The chemical problem at this site on the DUF6314 domain-containing protein from Paracoccaceae was to satisfy several kinds of surface at once. Its strands offered aromatic and aliphatic side chains to cover and backbone groups to pair with, while charged residues lay on both strands and loops.

Target sequence: MTRAITDFEGSWQISRSIDDRFGGQKAAFEGTATLIPCQDGSWKWEESGYLTLGEDAPIKATRIYYWRPAPPQIEVFFEDGRPFHSFDPSGADTAAHWCDPDDYRAQYEFKDWPQWQAIWRVKGPLKDYEMISRYTRA

Starting minibinder, 68 residues: RVVEIPVDENEELALLIPHQPPGTATVEIEPIRLDDDGRPIYRVHVSHPRGPAITLELNPEQLERLLR

Backbone model:
Amino acid sequence: MTRAITDFEGSWQISRSIDDRFGGQKAAFEGTATLIPCQDGSWKWEESGYLTLGEDAPIKATRIYYWRPAPPQIEVFFEDGRPFHSFDPSGADTAAHWCDPDDYRAQYEFKDWPQWQAIWRVKGPLKDYEMISRYTRA
Amino acid sequence: RVVEIPVDENEELALLIPHQPPGTATVEIEPIRLDDDGRPIYRVHVSHPRGPAITLELNPEQLERLLR
């Protein structure tokens, strides 16, 4: 099955877990994301919700990325427009990699579309964490 | 108020905004309202020249921990 950036348009519910193995703590995020096209051909991905560090009070958090179609991939950019990574939205699974200078590896899983997830594993001299984001239609 | 904090030495930052490369993050802080007890709530924008940004709403204790 071929999937493109337009298949991600709209609203998503996010459930995210972060296991920080270097610092020995865990965090969770619950919220929503939207992917909306912009006039310049990019698409704004905006996450909004609540981050919980261990048993602490929830923290309202908002994060923005920009996506651009670059078939057969989608390119992802930070809020300020600098490149982050790319991923192939087609098929059941795909991998992405970003290194600067720590090792960031993502595994995107689409086999249960429109439910999907991204698993990031990050390792460096002062980093060792896993972040799992699960998305469902809002 | 704008401060700069080192990413690699701040365990709180690693949980608040994952995927930060080594270096220095910029933290912009602005009080935006009072809570029910009259204490300030801050909008805190964390950015990095090579990494993601995040916007948080923190109470004074949460902000103190971030800046420690």

Every structure and every change in binding described here was computed, and none was measured at the bench. Each step applied substitutions to the best design so far, called the reference.

## Step 1: positions 15 and 62

The binder substitutions were L to F at position 15 and Q to K at position 62. L15, in helix 1, had rested against target Q25, A27 and L53. Q62, in helix 2, had touched target I59 and hydrogen-bonded to the backbone of target A57. The pair was flagged as probably looser than the reference in predicted binding, and was dropped.

F15 additionally reached target D20 and K26, while K62 traded the hydrogen bond for a salt bridge to target D56. Either a ring beside polar residues or the lost bond could have been responsible.

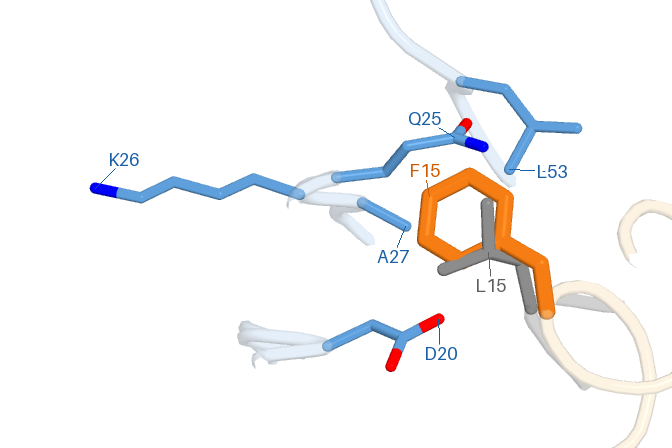
L to F at position 15, with the old side chain gray, the new one orange and target D20, Q25, K26, A27 and L53 blue. In every panel, a dashed line is a polar contact in that particular model; the description keeps to bonds found in a majority of the models.

## Step 2: positions 50 and 56

This step made R to A at position 50 and L to F at position 56. Loop residue R50 had grazed target F78, R82 and W98, and L56, in strand 4, had covered target I59 and A61. With both in place, modelled engagement was worse than for the reference.

A50 made a backbone hydrogen bond to target R82 and F56 kept the leucine's partners, but binder Q62 lost its bond to target A57. The larger ring may have shifted the neighbouring helix.

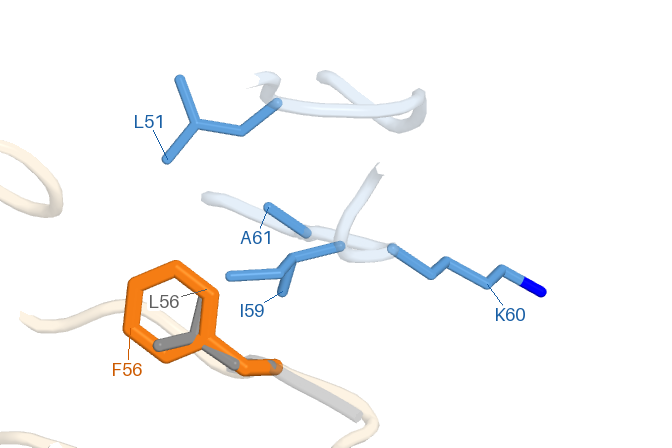
L to F at position 56, with target L51, I59, K60 and A61.

## Step 3: positions 18 and 54

Next came P to Y at position 18 and I to H at position 54. Loop residue P18 had leaned on target Y129 and M131, and I54, in strand 4, on target A61. With these, the binder was predicted to grip far worse.

Y18 exchanged target M131 for target I18, and H54 lay against target R63 instead of A61. Losing proline's rigidity or isoleucine's branched shape might each have hurt.

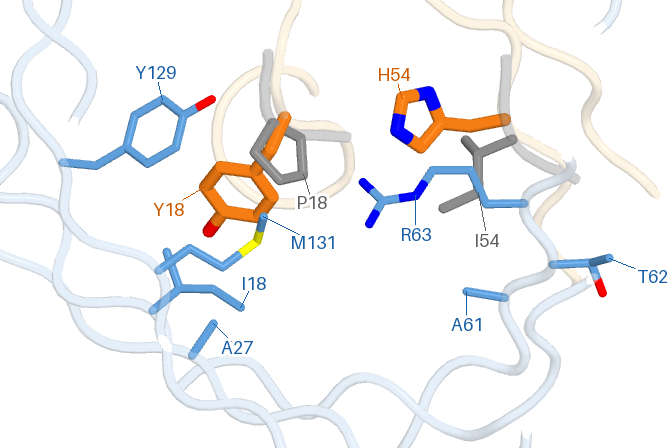
P to Y at position 18 and I to H at position 54, with target I18, A61, R63, Y129 and M131.

## Step 4: positions 17 and 54

The substitutions were I to V at position 17, a loop site that had brushed target R63, and I to T at position 54, which had contacted target A61. The computed entry read as essentially no change from the reference, which stayed.

V17 remained peripheral, and T54 hydrogen-bonded to target R63. That bond may have offset the lost packing, with threonine also preserving the branching that suits a strand.

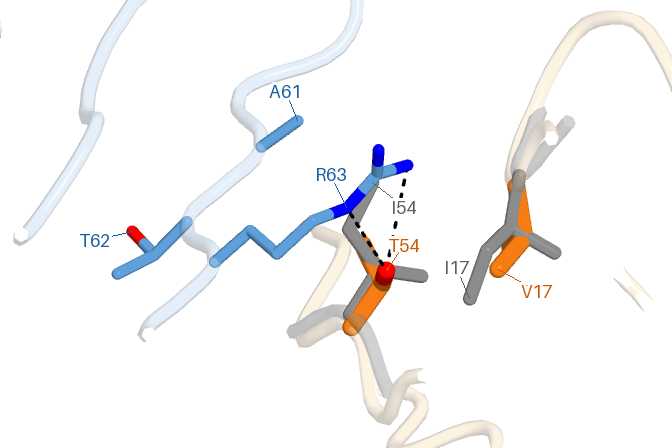
I to T at position 54 and I to V at position 17, with target A61, T62 and R63.

## Step 5: position 48

H to F at position 48 replaced a loop residue that had made a backbone hydrogen bond to target R82. In its presence, predicted binding appeared unaffected, and it was not kept.

F48 found no stable partner, and binder H19 lost packing and a hydrogen bond with target Y129. The contacts did not explain why these losses were tolerated.

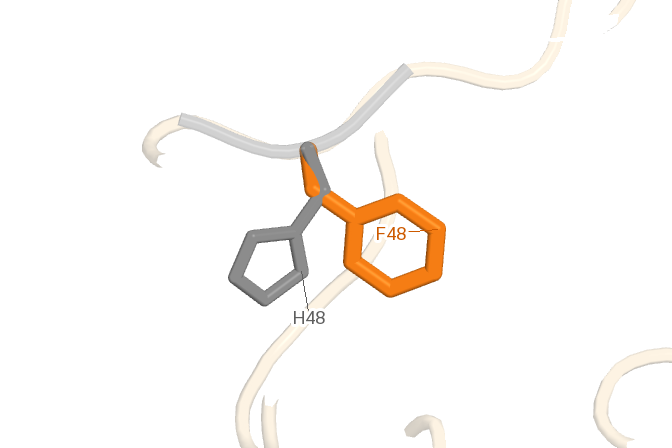
H to F at position 48, with no target residue near enough to draw.

## Step 6: positions 50 and 57

R to I at position 50 accompanied E to D at position 57. R50 had only skimmed target F78, R82 and W98, while E57, in strand 4, had packed and paired backbones with target K60. The prediction flagged this design as probably looser than the reference.

I50 gained a backbone hydrogen bond to target R82, and D57 kept both interactions. No lost contact accounted for the result, though this was another setback involving removal of binder R50.

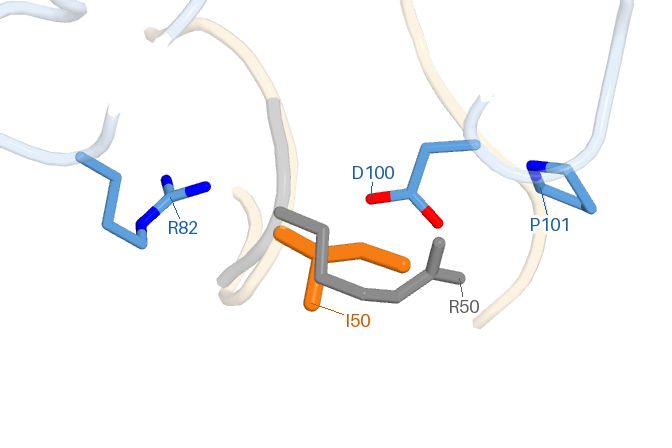
R to I at position 50, with target R82, D100 and P101.

## Step 7: position 12

E to K at position 12 reversed a charge in helix 1 that had lightly touched target L53. With it in place, the target was expected to be engaged about as well as by the reference, which was retained.

K12 formed a salt bridge with target D56. The cost of shedding water and ordering a lysine may have cancelled the attraction.

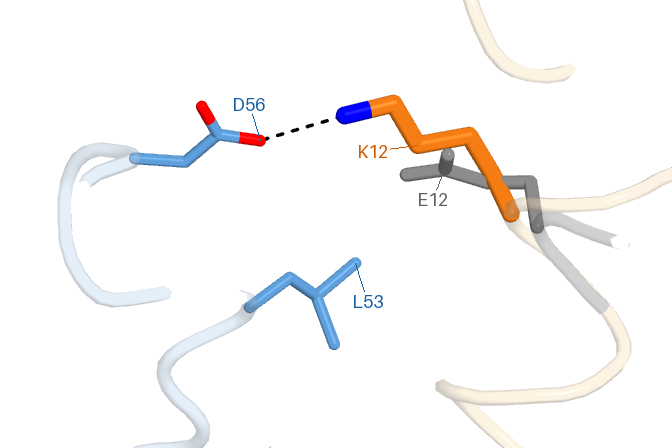
E to K at position 12, with target L53 and D56.

## Step 8: position 16

L to P at position 16 altered a helix 1 residue that had nestled against target L51 and L53. With proline, the modelled grip was worse.

P16 kept only target L53. Binder E9 gained target L126, but binder H19 and Q62 lost hydrogen bonds to target Y129 and A57, respectively. Proline is shorter and lacks a backbone NH, so it probably both reduced hydrophobic cover and disturbed the helix.

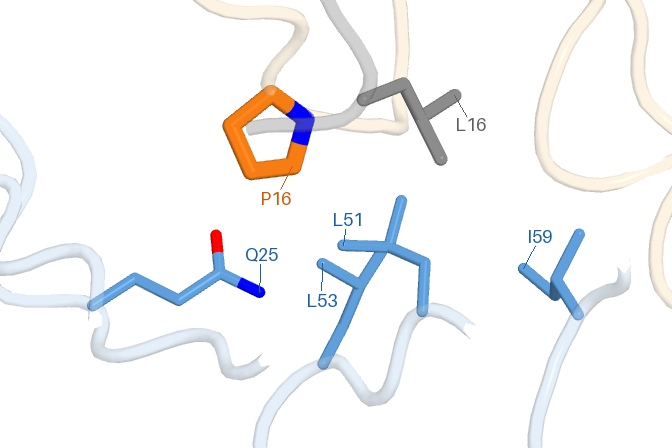
L to P at position 16, with target Q25, L51, L53 and I59.

## Step 9: positions 19 and 22

One loop received H to V at position 19 and P to L at position 22. H19 had sat among target F84, Y104, W120, Y129 and M131, hydrogen-bonding to Y129, and P22 had touched target P101. The entry showed no appreciable change in predicted binding, and neither was adopted.

V19 retained target F84, Y104 and Y129, including the backbone bond, and L22 retained target P101. Binder P18 gained a backbone bond to target Y129, while binder Q62 came off target I59. The new bond may have compensated for valine's shorter reach.

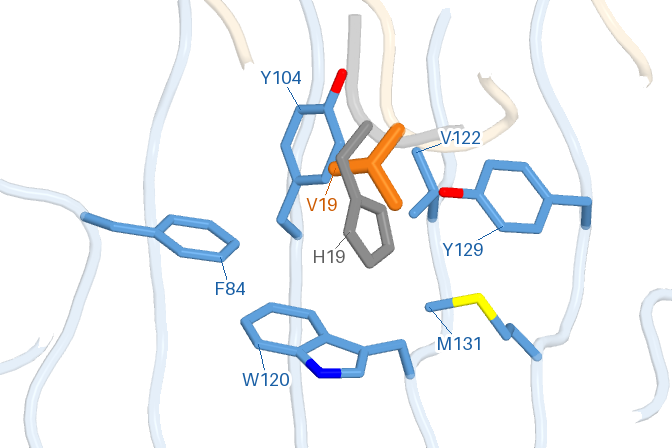
H to V at position 19, with target F84, Y104, W120, V122, Y129 and M131.

## Step 10: position 53

A to S at position 53 added a hydroxyl just before strand 4, where alanine had made only glancing contact with target R63 and E79. In its presence, computed binding appeared enhanced, and this design became the reference.

S53 hydrogen-bonded to target E79. The gain belonged to this substitution alone, plausibly because a small donor reached the carboxylate with little added bulk.

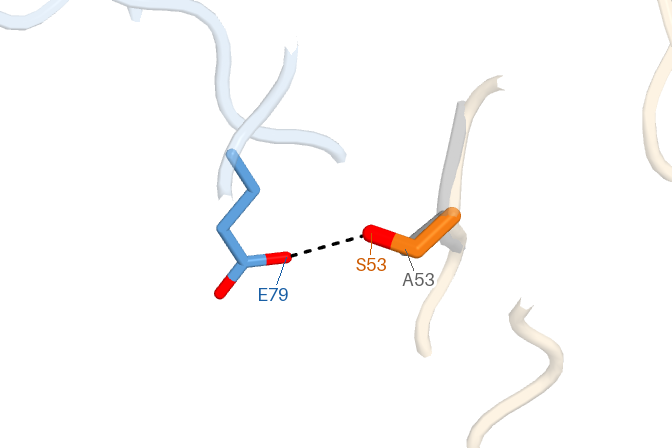
A to S at position 53, with target E79.

## Step 11: positions 50 and 51

The substitutions were R to Q at position 50 and G to Q at position 51. In the new reference, R50 had formed a salt bridge with target D100, and its loop neighbour G51 a backbone hydrogen bond to target R82. The pair was flagged as probably far looser in predicted binding.

Both glutamines made backbone bonds to target R82, but the salt bridge vanished, and binder L15, P18 and H19 each lost some packing. Removing the charge, glycine's flexibility or both may have unsettled the whole fit.

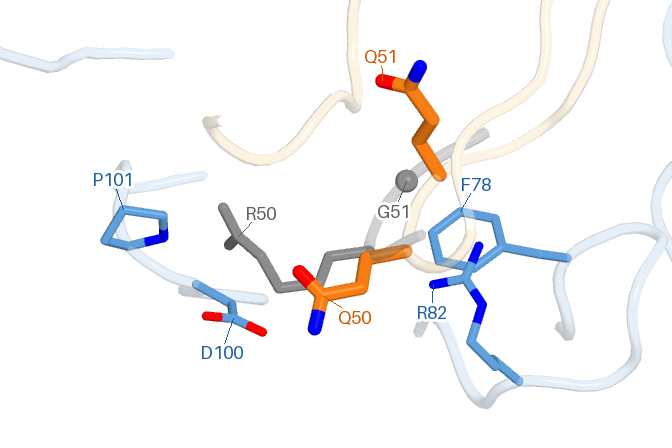
R to Q at position 50 and G to Q at position 51, with target F78, R82, D100 and P101.

## Step 12: positions 15 and 22

L to F at position 15 was combined with P to R at position 22. L15 had contacted target Q25 and A27, and P22 target P101. With these in place, predicted engagement was worse than for the reference.

F15 added target D20 and L53, and R22 moved to target P125. Binder D8 left target L126, and binder H19 lost contacts with target Y129. Either larger side chain could have displaced the intervening loop.

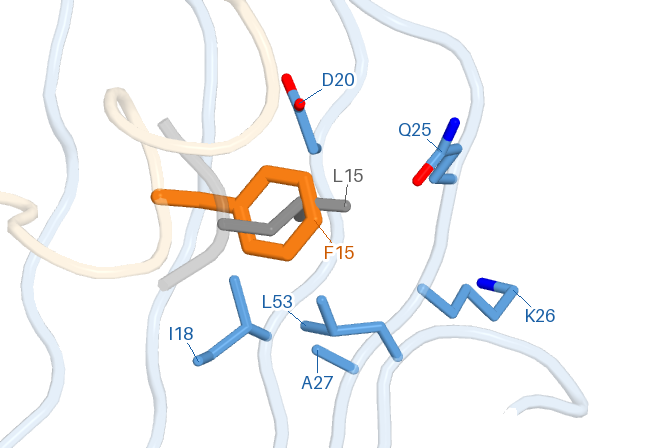
L to F at position 15, with target I18, D20, Q25, K26, A27 and L53.

## Step 13: positions 18 and 51

This step made P to K at position 18 and G to W at position 51. P18 had lain against target I18, Y129 and M131, and G51 had bonded through its backbone to target R82. With both, the binder was expected to grip worse.

K18 left target M131 but gained a salt bridge to target D20 and a backbone bond to target Y129. W51 reached target F84, H97 and Y104. Binder D8, E12 and L15 all lost packing, suggesting that the new contacts came at the expense of helix 1's seating.

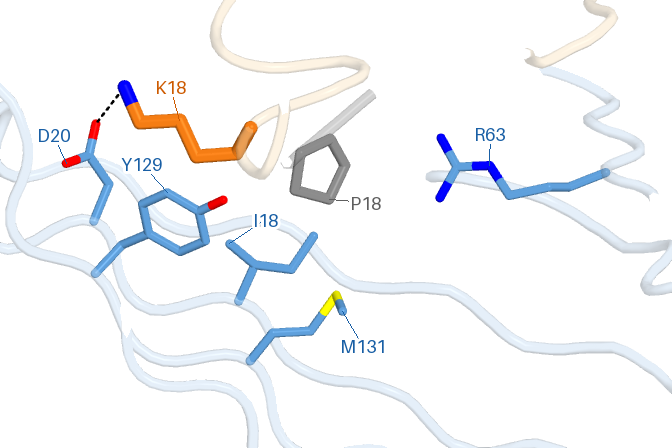
P to K at position 18, with target I18, D20, R63, Y129 and M131.

## Step 14: positions 15 and 54

L to F at position 15 was paired with I to L at position 54. L15 had touched target Q25 and A27, and I54 target A61 and R63. The computed entry was a large regression from the reference.

F15 spread onto target I18, D20 and L53, while L54 lost target A61. The binder's loop gained backbone bonds, although its H19 lost a hydrogen bond to target Y129. The drop exceeded those of the other F15 designs, hinting that branching next to the backbone mattered at position 54.

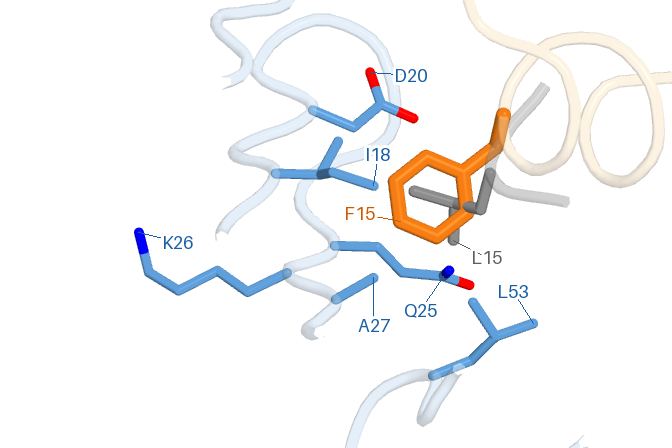
L to F at position 15, beside target I18, D20, Q25, K26, A27 and L53.

## Step 15: position 20

Q to R at position 20 changed a loop residue whose backbone had bonded to target K127. In its presence, modelled binding appeared unaffected, and the reference stood.

R20 kept that bond, packed against target K127 and added a backbone bond to target Y104. Binder E12 and P18 lost some packing, perhaps balancing the gains.

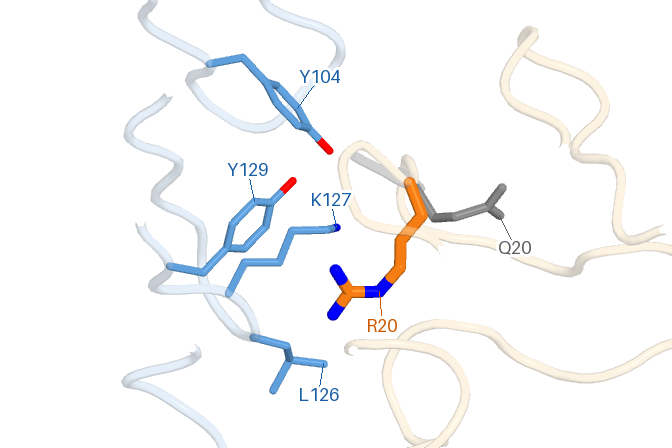
Q to R at position 20, with target Y104, L126, K127 and Y129.

## Step 16: positions 15 and 20

The substitutions were L to Q at position 15, previously against target Q25 and A27, and Q to Y at position 20, previously bonded to target K127. The prediction flagged them as probably looser than the reference.

Q15 touched only target L53, and Y20 made backbone bonds to target Y104 and K127. Binder P18 lost target M131, and binder H19 a bond to target Y129. Since position 20 had tolerated arginine, losing the hydrophobic leucine seemed the likelier cause.

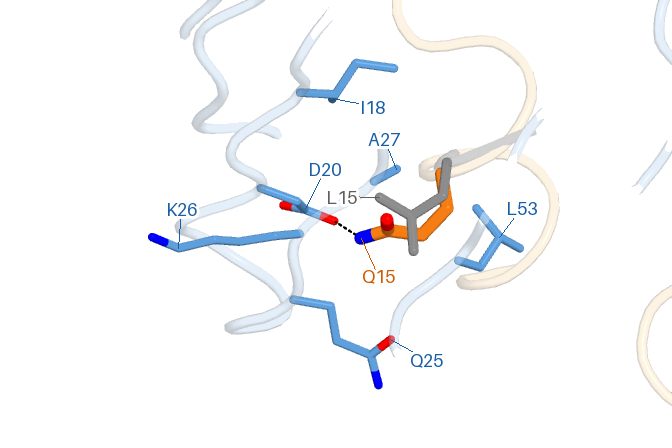
L to Q at position 15, with target I18, D20, Q25, K26, A27 and L53.

## Step 17: positions 17 and 45

I to N at position 17 came with H to R at position 45, in strand 3. I17 had scarcely reached target R63, and H45 scarcely target E79. With both in place, the target was predicted to be engaged better than by the reference, and both were kept.

N17 hydrogen-bonded to target R63, R45 formed a salt bridge with target E79, and binder P21 met target C99. The links from binder R50 to target D100 and from binder S53 to target E79 disappeared. The new polar pairs probably outweighed those losses, though neither substitution was tested alone.

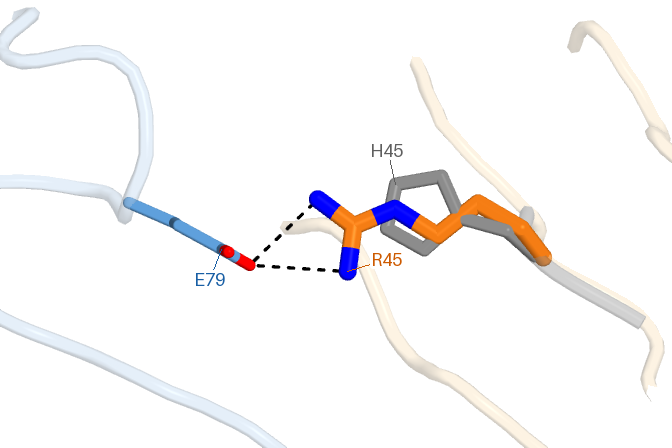
H to R at position 45, with target E79.

## The resulting design and the target's preferences

The best design came from step 17 and carried I to N at position 17, H to R at position 45 and A to S at position 53. Its predicted binding was far better than the start's, with a confidently modelled interface.

Final sequence: RVVEIPVDENEELALLNPHQPPGTATVEIEPIRLDDDGRPIYRVRVSHPRGPSITLELNPEQLERLLR

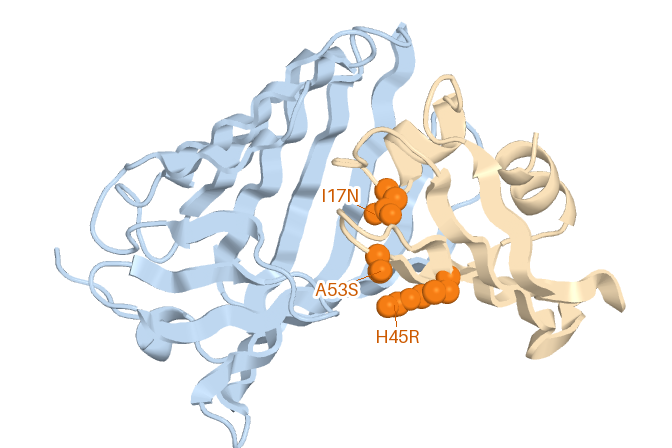
The whole final complex, with the target pale blue, the binder pale orange and side chains that differ from the start as orange spheres.

The modelled interface rested on three binder segments. Helix 1 laid L15 and L16 against target L53, and the following loop set P18 and H19 into the patch around target Y104, W120, Y129 and M131. Strand 4 paired the backbones of T55 and E57 with target T62 and K60, while binder L56 and L58 covered target I59.

Around that core, the predictions favored turning glancing contacts into complementary polar ones: a small hydroxyl at binder position 53, then an amide at 17 facing target R63 together with a positive charge at 45 facing target E79. They favored keeping leucine at binder position 16. Less certainly, because the evidence came from paired substitutions, they favored leucine at 15 and 56, proline at 18, arginine at 50, glycine at 51 and isoleucine or threonine at 54. Binder positions 12, 19, 20, 22 and 48 each tolerated an alternative without predicted gain.

The predictions argued against proline at position 16 and against the designs that put aromatic bulk at 15, 18, 51 or 56. Extra packing or a new salt bridge did not by itself ensure better predicted binding, and often came with losses elsewhere in the interface.